User: The target is YciI family protein, from Bacteroidota, and these are the two sequences.
Target: MKEFMLLIRTQGDHLAELSPEQQQQHLKKVMTYMGGLMQSGKLNSAQPLDMEGVIISGAAGKLKDGPFNETKEVIAGYFLVQANSLEEAIQIAKENPVFEDGTGARIEVRPIKVMEGING
Starting binder, the first baseline: ERRRRRREELAKRFLKRLKKEARKIPDEQDRKFVLFILSMMYYQIRRVVEDDEEEAEKKVDKMIEAIKKNKDKDGEEIAEAIFELLKEV

Here is the predicted structure of the unmutated complex.
Amino acid sequence: MKEFMLLIRTQGDHLAELSPEQQQQHLKKVMTYMGGLMQSGKLNSAQPLDMEGVIISGAAGKLKDGPFNETKEVIAGYFLVQANSLEEAIQIAKENPVFEDGTGARIEVRPIKVMEGING
Amino acid sequence: ERRRRRREELAKRFLKRLKKEARKIPDEQDRKFVLFILSMMYYQIRRVVEDDEEEAEKKVDKMIEAIKKNKDKDGEEIAEAIFELLKEV
């Protein structure tokens, strides 16, 4: 199997916009989603991310920081999954509960680059 | 405003206590799973604090004991136990 990064992109803090009941339901769905991936050996790592942060850009000597936690789209978290193909990783991403709340979420699916002697 | 900030700080302290206990879970995958789910519980913890701070602390103590009691179970079982405790009225 190969590794794939699933970057969860949401419009702001999508959990804060949900009702208490919706938050509980969402959390239960996340537990089920992650539990299934773990039981099948497909979840290597996952982390939710705080809404606060900065973007550092430019070149050496001209670096600048900019806001991102007040922007429209943020990376709310990631899942690092094991899959046999990009097609399978896409199916794993489509099952993510983030799509069930109608929040305009997007998941960016990227194969992890294999480099001999570093992560091989 | 001052009450909101105080409740946010208390909820963060409770979450930190829960995570401190979860870091003691021996199995790495179970530990990571429970820590992930706890991070997602912040808003529910804050709402329990908003209702009654003393009962919130008792509930957090029960959740900590559930983590300790179930440390040798699957991370999903541990997370379900603490999720059910957090849901209780």
């Amino acid at each position: 199997m190969k590794e794939f990064m699933l970057l969860i992109r949401t419009q702001g803090d999508h959990l804060a916009e949900l009702s208490p009941e919706q938050q509980q339901q969402h959390l239960k769905k996340v537990m089920t989603y992650m539990g299934g991936l773990m039981q099948s050996g497909k979840l290597n790592s996952a982390q939710p991310l705080d809404m606060e942060g900065v973007i550092i850009s430019g070149a050496a000597g001209k670096l600048k920081d900019g806001p991102f936690n007040e922007t429209k789209e943020v990376i709310a978290g990631y899942f690092l999954v094991q899959a046999n193909s990009l097609e399978e990783a896409i199916q794993i991403a489509k099952e993510n509960p983030v799509f069930e709340d109608g929040t305009g979420a997007r998941i960016e699916v990227r194969p992890i680059k294999v480099m001999e002697g570093i992560n091989g | 405003e001052r009450r909101r900030r105080r409740r946010e700080e208390l909820a963060k302290r409770f979450l930190k206590r829960l995570k401190k206990e979860a870091r003691k879970i021996p199995d790495e995958q179970d530990r990571k799973f429970v820590l992930f789910i706890l991070s997602m519980m912040y808003y529910q913890i804050r709402r329990v604090v908003e209702d009654d701070e003393e009962e919130a602390e008792k509930k957090v103590d029960k959740m900590i004991e559930a983590i300790k009691k179930n440390k040798d179970k699957d991370g999903e079982e541990i997370a379900e136990a603490i999720f059910e405790l957090l849901k209780e009225v």
Structures and outcomes here are all computed, not measured, so experiments could disagree with them. The first mutant carries F33L, I37V, Q44S and E80S. How does it do?

Expert: It ranks far worse, so the starting design stays the baseline. F33 and I37 sit on the binder's second helix, against target methionines. L33 keeps M34 and M38 but loses M31, while V37 keeps M31 but loses L27. On the fourth helix, E80 forms a salt bridge with target K28, and S80 cannot. Smaller side chains and a lost charge pair probably both hurt, though the four mutations can't be separated.

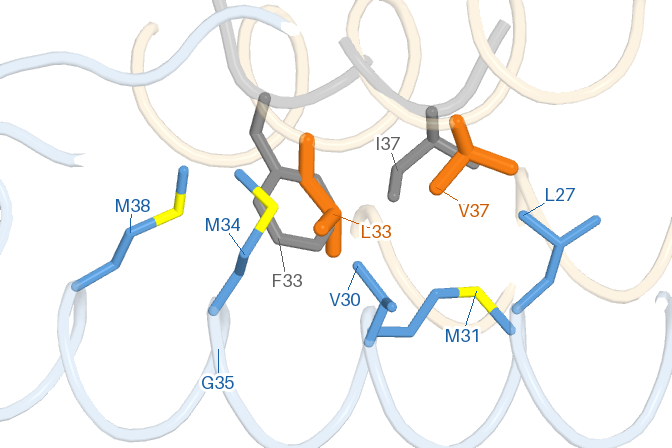
F33L and I37V in close-up, with the old side chains gray, the new ones orange and target residues including L27, M31, M34 and M38 blue. The close-ups each come from a single predicted structure, whose polar contacts are dashed; a bond that most other predictions lack is treated as absent in the text.

User: What about K32S, M40R, E76Q and F83V, again on the starting design?

Expert: This mutant is predicted to bind far worse, and the baseline holds. M40, mid-helix 2, rests on target L15 and L27; R40 gives up both for a hydrogen bond to H26. On helix 4, V83 keeps L27 and M31 but loses Q24 and K28, and Q76 loses E76's hydrogen bond to Q39. K32 had only a slight contact with N44, which S32 lacks. A likely factor is the charged arginine replacing a greasy side chain beside L15 and L27.

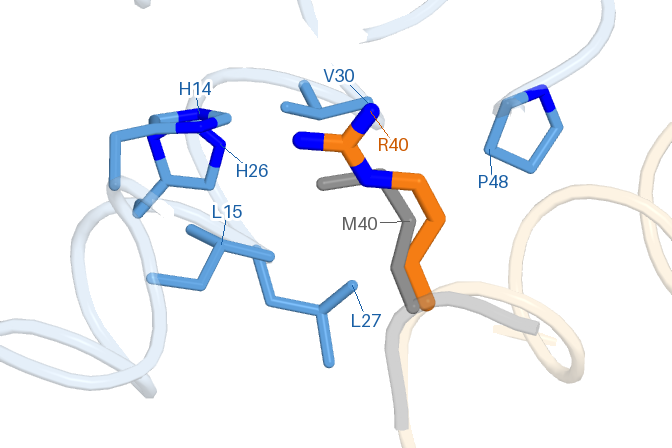
M40R in close-up, near target residues L15, H26 and L27.

User: Next come D30N, F36Y, R47V and F83S. What changes?

Expert: The mutant ranks worse, so nothing is carried forward. F36 lies on helix 2 against M34, A46, Q47, P48 and F79 of the target, and Y36 keeps all of these but F79. S83 only grazes Q24 and L27, where F83 also covered K28 and M31. V47 loses R47's contact with P20, and N30 loses a faint touch on M38. Serine is small and polar, so the emptied spot at 83 is a plausible cause.

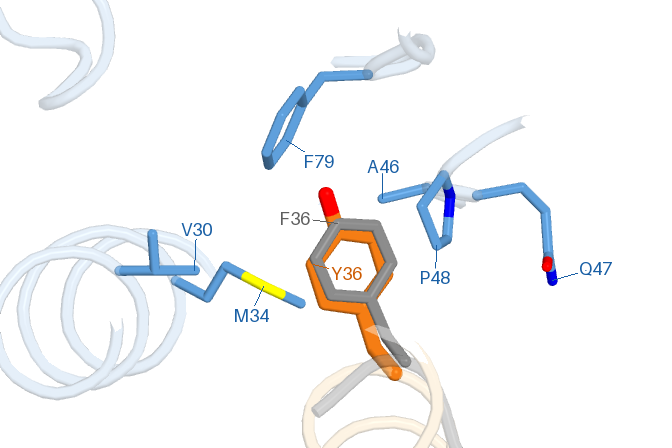
F36Y in close-up, facing target residues M34, A46, Q47, P48 and F79.

User: And I37A, M41I, Q44L and R47G?

Expert: They are predicted to destabilize the complex strongly, and the baseline is unchanged. L44 gains firm contact with target Q23 and L27, but A37 loses L27, I41 touches that same leucine only lightly, and G47 leaves P20. F36 also shifts, trading Q47 and P48 for L43 and S45. Alanine and glycine offer little surface, which may outweigh what L44 adds.

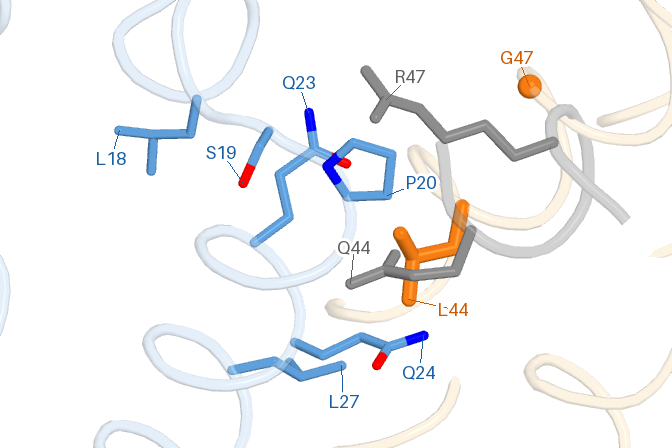
Q44L and R47G in close-up, with target residues P20, Q23, Q24 and L27.

User: How do D30E, M40D, E80R and F83M fare together?

Expert: The mutant ranks worse than the baseline, which stays. D40 swaps M40's packing on L15 and L27 for a hydrogen bond to target H26. R80 rests on M31, but it puts a positive charge where E80 paired with the positive K28. M83 keeps L27 and M31 and loses Q24 and K28, while E30 touches M38 as lightly as D30 did. The reversed charge at 80 probably counts against it, as may the buried-side change at 40.

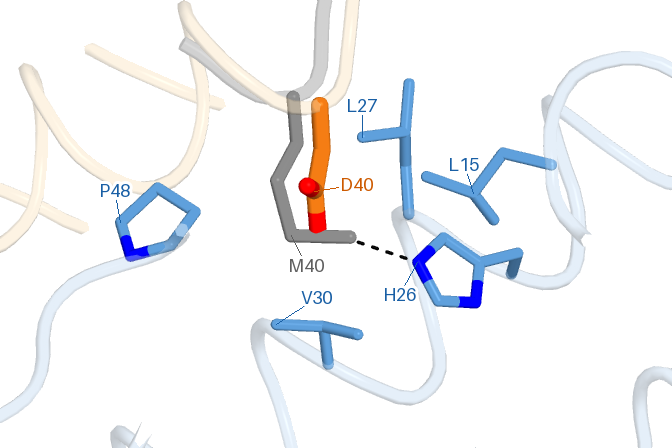
M40D in close-up, beside target residues L15, H26 and L27.

User: Consider D30G, F36M, M41F and F83K.

Expert: That combination is predicted to bind far worse, and the baseline remains. The whole binder shifts on the target. M36 holds M34 and picks up L43, but loses A46, Q47, P48 and F79. F41 still meets L27, K83 still meets L27, K28 and M31, and G30 loses its slight touch on M38. K83 sets a positive charge next to target K28, so repulsion is a reasonable suspect.

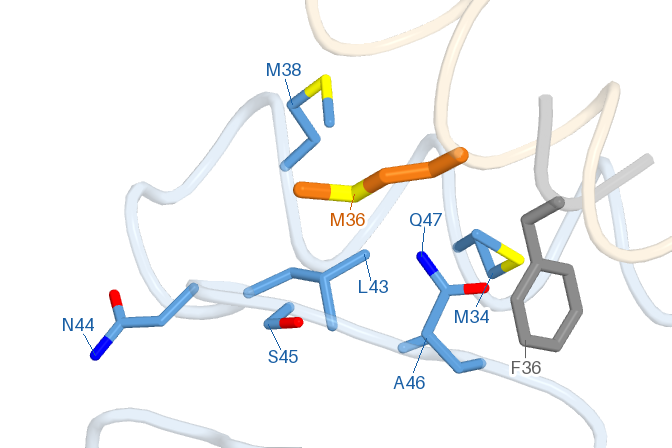
F36M in close-up, with target residues M34, L43, A46 and Q47.

User: Now F36K, I37V, Y43F and E80D.

Expert: It ranks far worse, and the baseline is kept. The prediction gives no binding pose that can be trusted, so there are no new contacts to read. In the baseline, F36 covers M34 and F79, and Y43, further along helix 2, contacts D13, L15 and A16, with a hydrogen bond to D13. K36 would bring a charge to a largely nonpolar patch, and F43 has no hydroxyl for that hydrogen bond. Either could contribute.

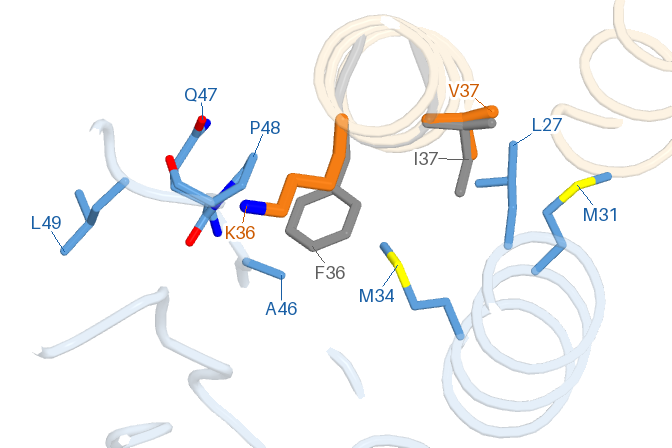
F36K and I37V laid onto the earlier design's pose, near target residues L27, M31, M34 and P48.

User: What do Q29L, F36L, I37M and R47M do?

Expert: They make the predicted binding far worse, so the baseline stands. L29, near the start of helix 2, firms up a light contact with target M38, and M37 swaps L27 for M34. But L36 keeps only M34 of F36's five partners, M47 leaves P20 for a light touch on Q23, and Y43 loses its packing on D13. Leucine is smaller than phenylalanine and not aromatic, which may explain the thinner contact at 36.

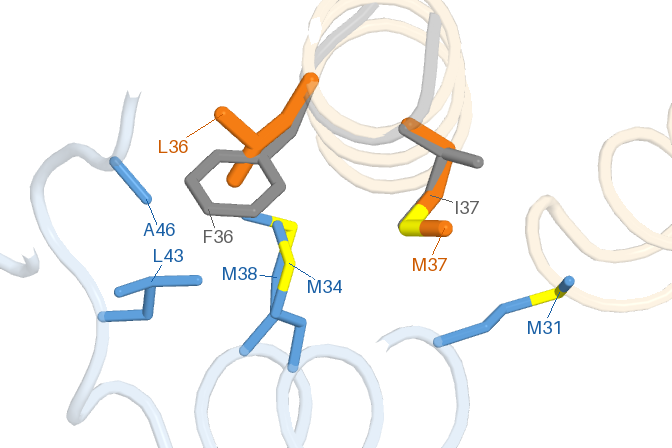
F36L and I37M in the new pose with the old binder laid over it, around target residues M31, M34 and A46.

User: And M40Y, M41V, A79L and E80Q?

Expert: This mutant ranks worse, despite some added contact. Y40 keeps L15 and L27 and adds H26 and V30, and L79, on helix 4, packs firmly on M31. Against that, V41 barely reaches L27, and Q80 has no lasting contact with the target. Glutamine carries no charge to pair with K28, a possible reason for the drop. The baseline is still the starting design.

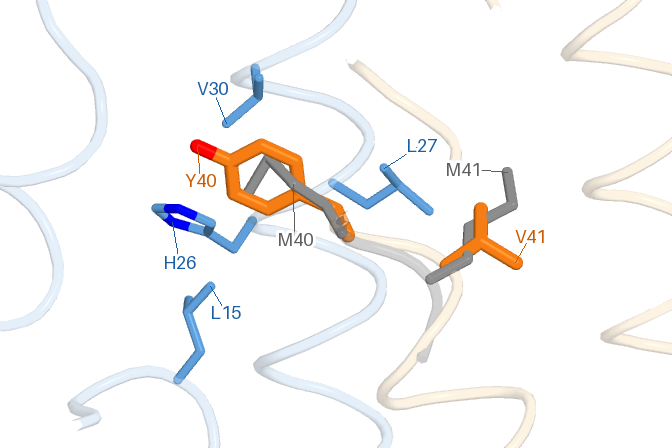
M40Y and M41V in close-up, with target residues L15, H26, L27 and V30.

User: Try D30I, Y43F, Q44K and E80Q.

Expert: The complex is predicted to be strongly destabilized, and the baseline stays put. No dependable pose emerges, so the new contacts are unknown. What is at stake is Y43's hydrogen bond to D13 and E80's salt bridge with K28, plus lighter touches from D30 and Q44. F43 and Q80 lack the groups for those two polar links, which may matter, but the contacts can't settle it.

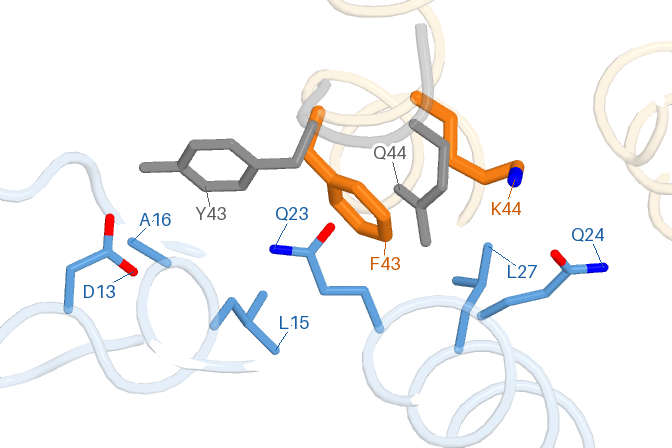
Y43F and Q44K in close-up, near target residues D13, L15, A16 and Q23.

User: What happens with D30V, F36N, E80L and F83W?

Expert: It ranks far worse, and no mutation is kept. N36 forms hydrogen bonds to Q47 and to the backbone of A46, yet it packs only on M34. W83 keeps K28 and M31 but not Q24 or L27, and both L80 and V30 lack steady target contact. M40 also moves off L15 and L27. Asparagine is small and polar, so its hydrogen bonds probably don't repay the lost aromatic surface.

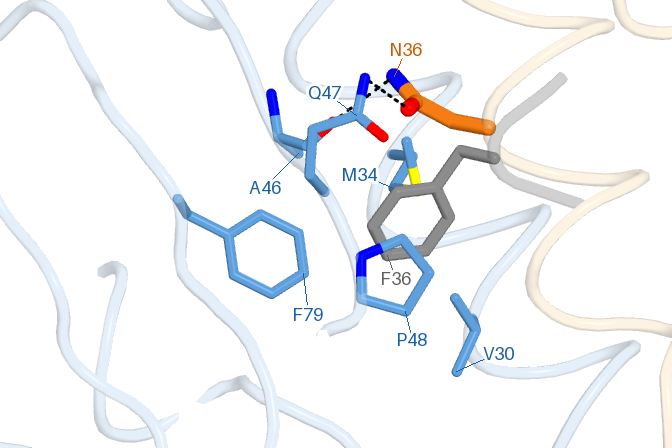
F36N in close-up, facing target residues M34, A46, Q47 and F79.

User: F33L, F36L, Y43G and F83H?

Expert: Predicted binding is far worse, and the baseline is unchanged. Again the pose is too uncertain to read contacts from. The mutations remove three phenylalanines and a tyrosine from positions that cover target residues from D13 to F79. Losing that much aromatic surface at once is a likely cause, though no single change can be blamed.

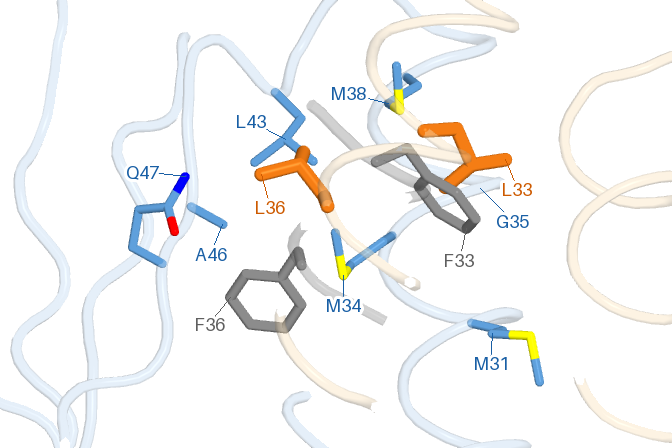
F33L and F36L in close-up, with target residues M31, M34, M38 and A46.

User: How about F36Y, I37V, Y43I and E80D?

Expert: The mutant ranks worse, leaving the baseline in place. D80 still forms the salt bridge with K28, and Y36 keeps everything but F79. V37 loses L27, and I43 loses D13, L15 and A16, only brushing Q23. Isoleucine can't hydrogen-bond to D13 through its side chain, so position 43 is a plausible weak point.

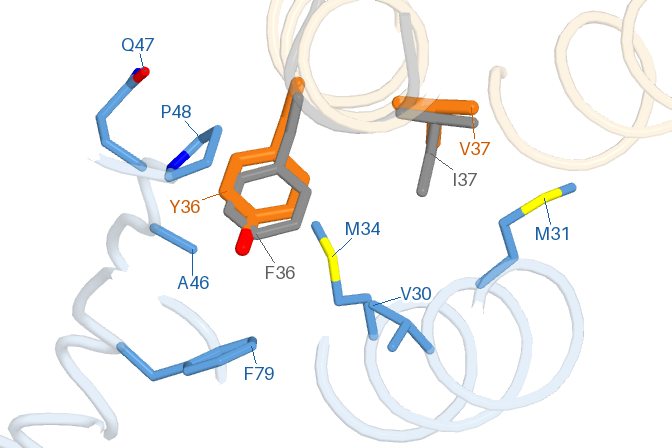
F36Y and I37V in close-up, near target residues L27, M31, M34, P48 and F79.

User: Then D30M, R47M, E80V and K87L.

Expert: This one ranks far worse, and the baseline holds. M47 still packs on P20, L87, near the end of helix 4, still packs on Q24, and M30 touches M38 as lightly as before. V80 loses the salt bridge with K28, and M40 slips off L15. The missing charge pair may contribute, but these contacts don't fully explain so large a drop.

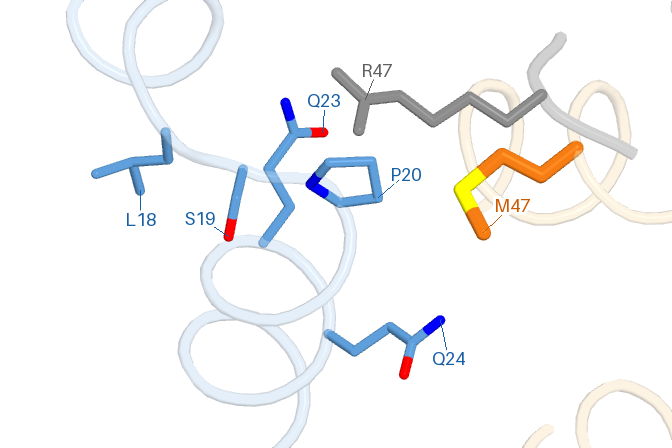
R47M in close-up, beside target residues P20, Q23 and Q24.

User: And Y43H, Q44L, R47E and A79S?

Expert: It ranks better, so all four mutations are carried forward into a new baseline. H43 keeps the hydrogen bond to D13 and the contact with A16, though it loses L15. L44 packs firmly on Q23 and Q24, which Q44 only grazed, and S79 now packs on M31. E47 gives up P20. The fuller contact from L44 may help, but the gain belongs to the set.

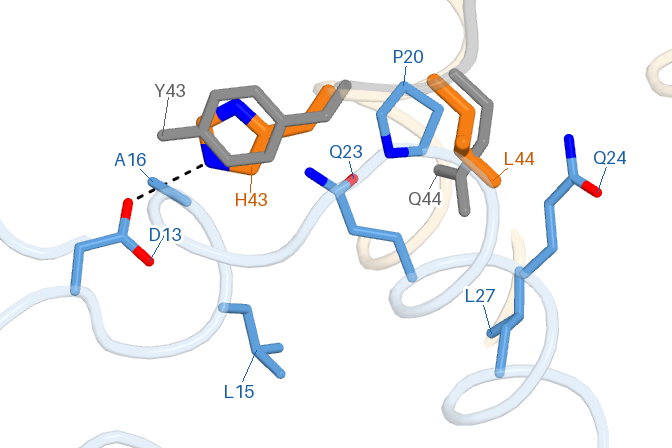
Y43H and Q44L in close-up, with target residues D13, A16, Q23 and Q24.

User: On that new baseline, what do Q29F, M40Q, H43D and L44V do?

Expert: They are predicted to weaken binding greatly, so the new baseline stays. F29 keeps M38 and adds Q39, Q40 keeps L27, and V44 keeps Q23 and Q24. D43, however, replaces the hydrogen bond to D13 with a second negative charge close by. Elsewhere F33 and S79 lose M31, and I37 loses L27. Repulsion between the two aspartates is the likeliest problem.

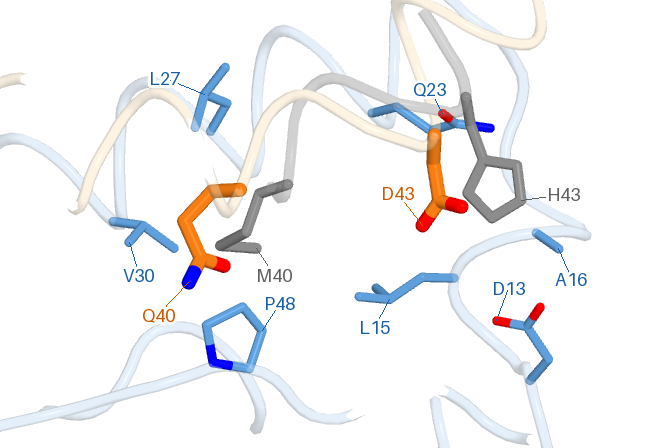
M40Q and H43D in close-up, around target residues D13, A16 and L27.

User: And Q29M, K32E, F36Y and K87N on the same baseline?

Expert: This mutant ranks better, and its four mutations join the earlier four. M29 moves from M38 to L43, N44 and S45. E32, where K32 had no steady contact, hydrogen-bonds to S45 and to the backbone of A46. Y36 keeps all five of F36's partners, F79 included, and N87 adds a hydrogen bond to Q24 while still packing on it. The new polar contacts plausibly help, but no single mutation can claim the credit.

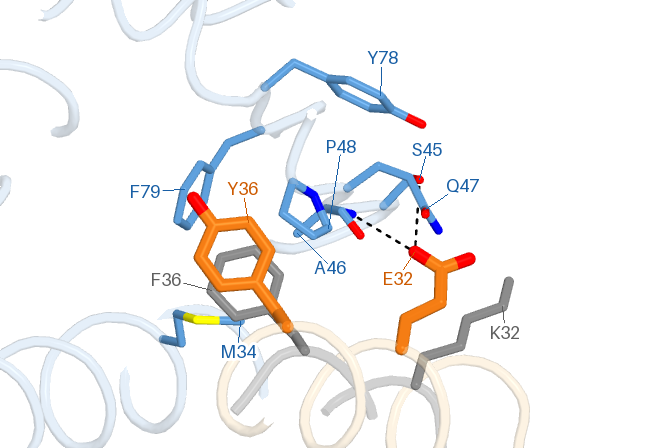
K32E and F36Y in close-up, with target residues M34, S45, A46, P48 and F79.

User: Which design is best overall?

Expert: That last mutant is, and it ranks far better than the starting design. It carries Q29M, K32E, F36Y, Y43H, Q44L, R47E, A79S and K87N.
Best design: ERRRRRREELAKRFLKRLKKEARKIPDEMDREFVLYILSMMYHLIREVVEDDEEEAEKKVDKMIEAIKKNKDKDGEEISEAIFELLNEV

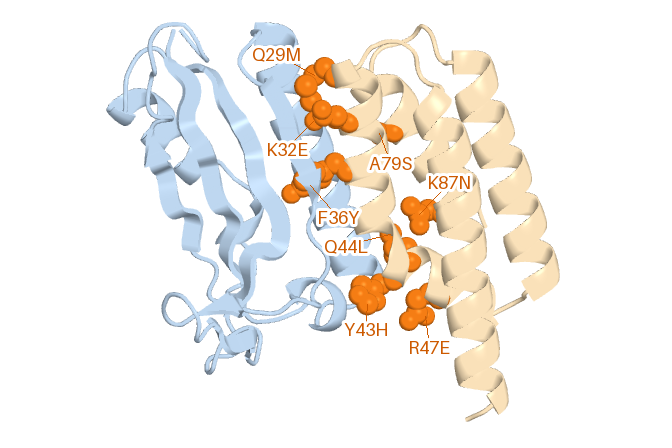
The whole final complex, with the target pale blue, the binder pale orange and the side chains that differ from the start as orange spheres.

User: So what does this target want from a binder?

Expert: The predictions favor a second helix that lays a greasy, partly aromatic face on the target, with polar groups at its edges. Position 36 wants a large aromatic: tyrosine appears in the best design, though also in two mutants that rank worse, while lysine, asparagine, leucine and methionine all come in mutants that rank far worse. F33, I37, M40 and M41 cover L15, L27, M31 and M34, and no replacement tried at any of them is in a mutant that ranks better. The same is true of F83 on helix 4, which covers Q24, L27, K28 and M31.

Position 43 wants a side chain that can hydrogen-bond to D13, as tyrosine and histidine do; avoid aspartate there, and be wary of phenylalanine, isoleucine and glycine. Leucine at 44 suits Q23 and Q24 in the best design, but it also appears in a mutant that ranks far worse, so its surroundings matter. At the edges, E32 suits S45 and A46, and N87 suits Q24.

Keeping E80 near K28 looks prudent, since every replacement sits in a mutant that ranks worse or far worse. Still, the best design shows E80 against M31 rather than in a clear salt bridge, so that pairing may not be essential. Because mutations always came in fours, these are leanings to test one at a time, not settled rules.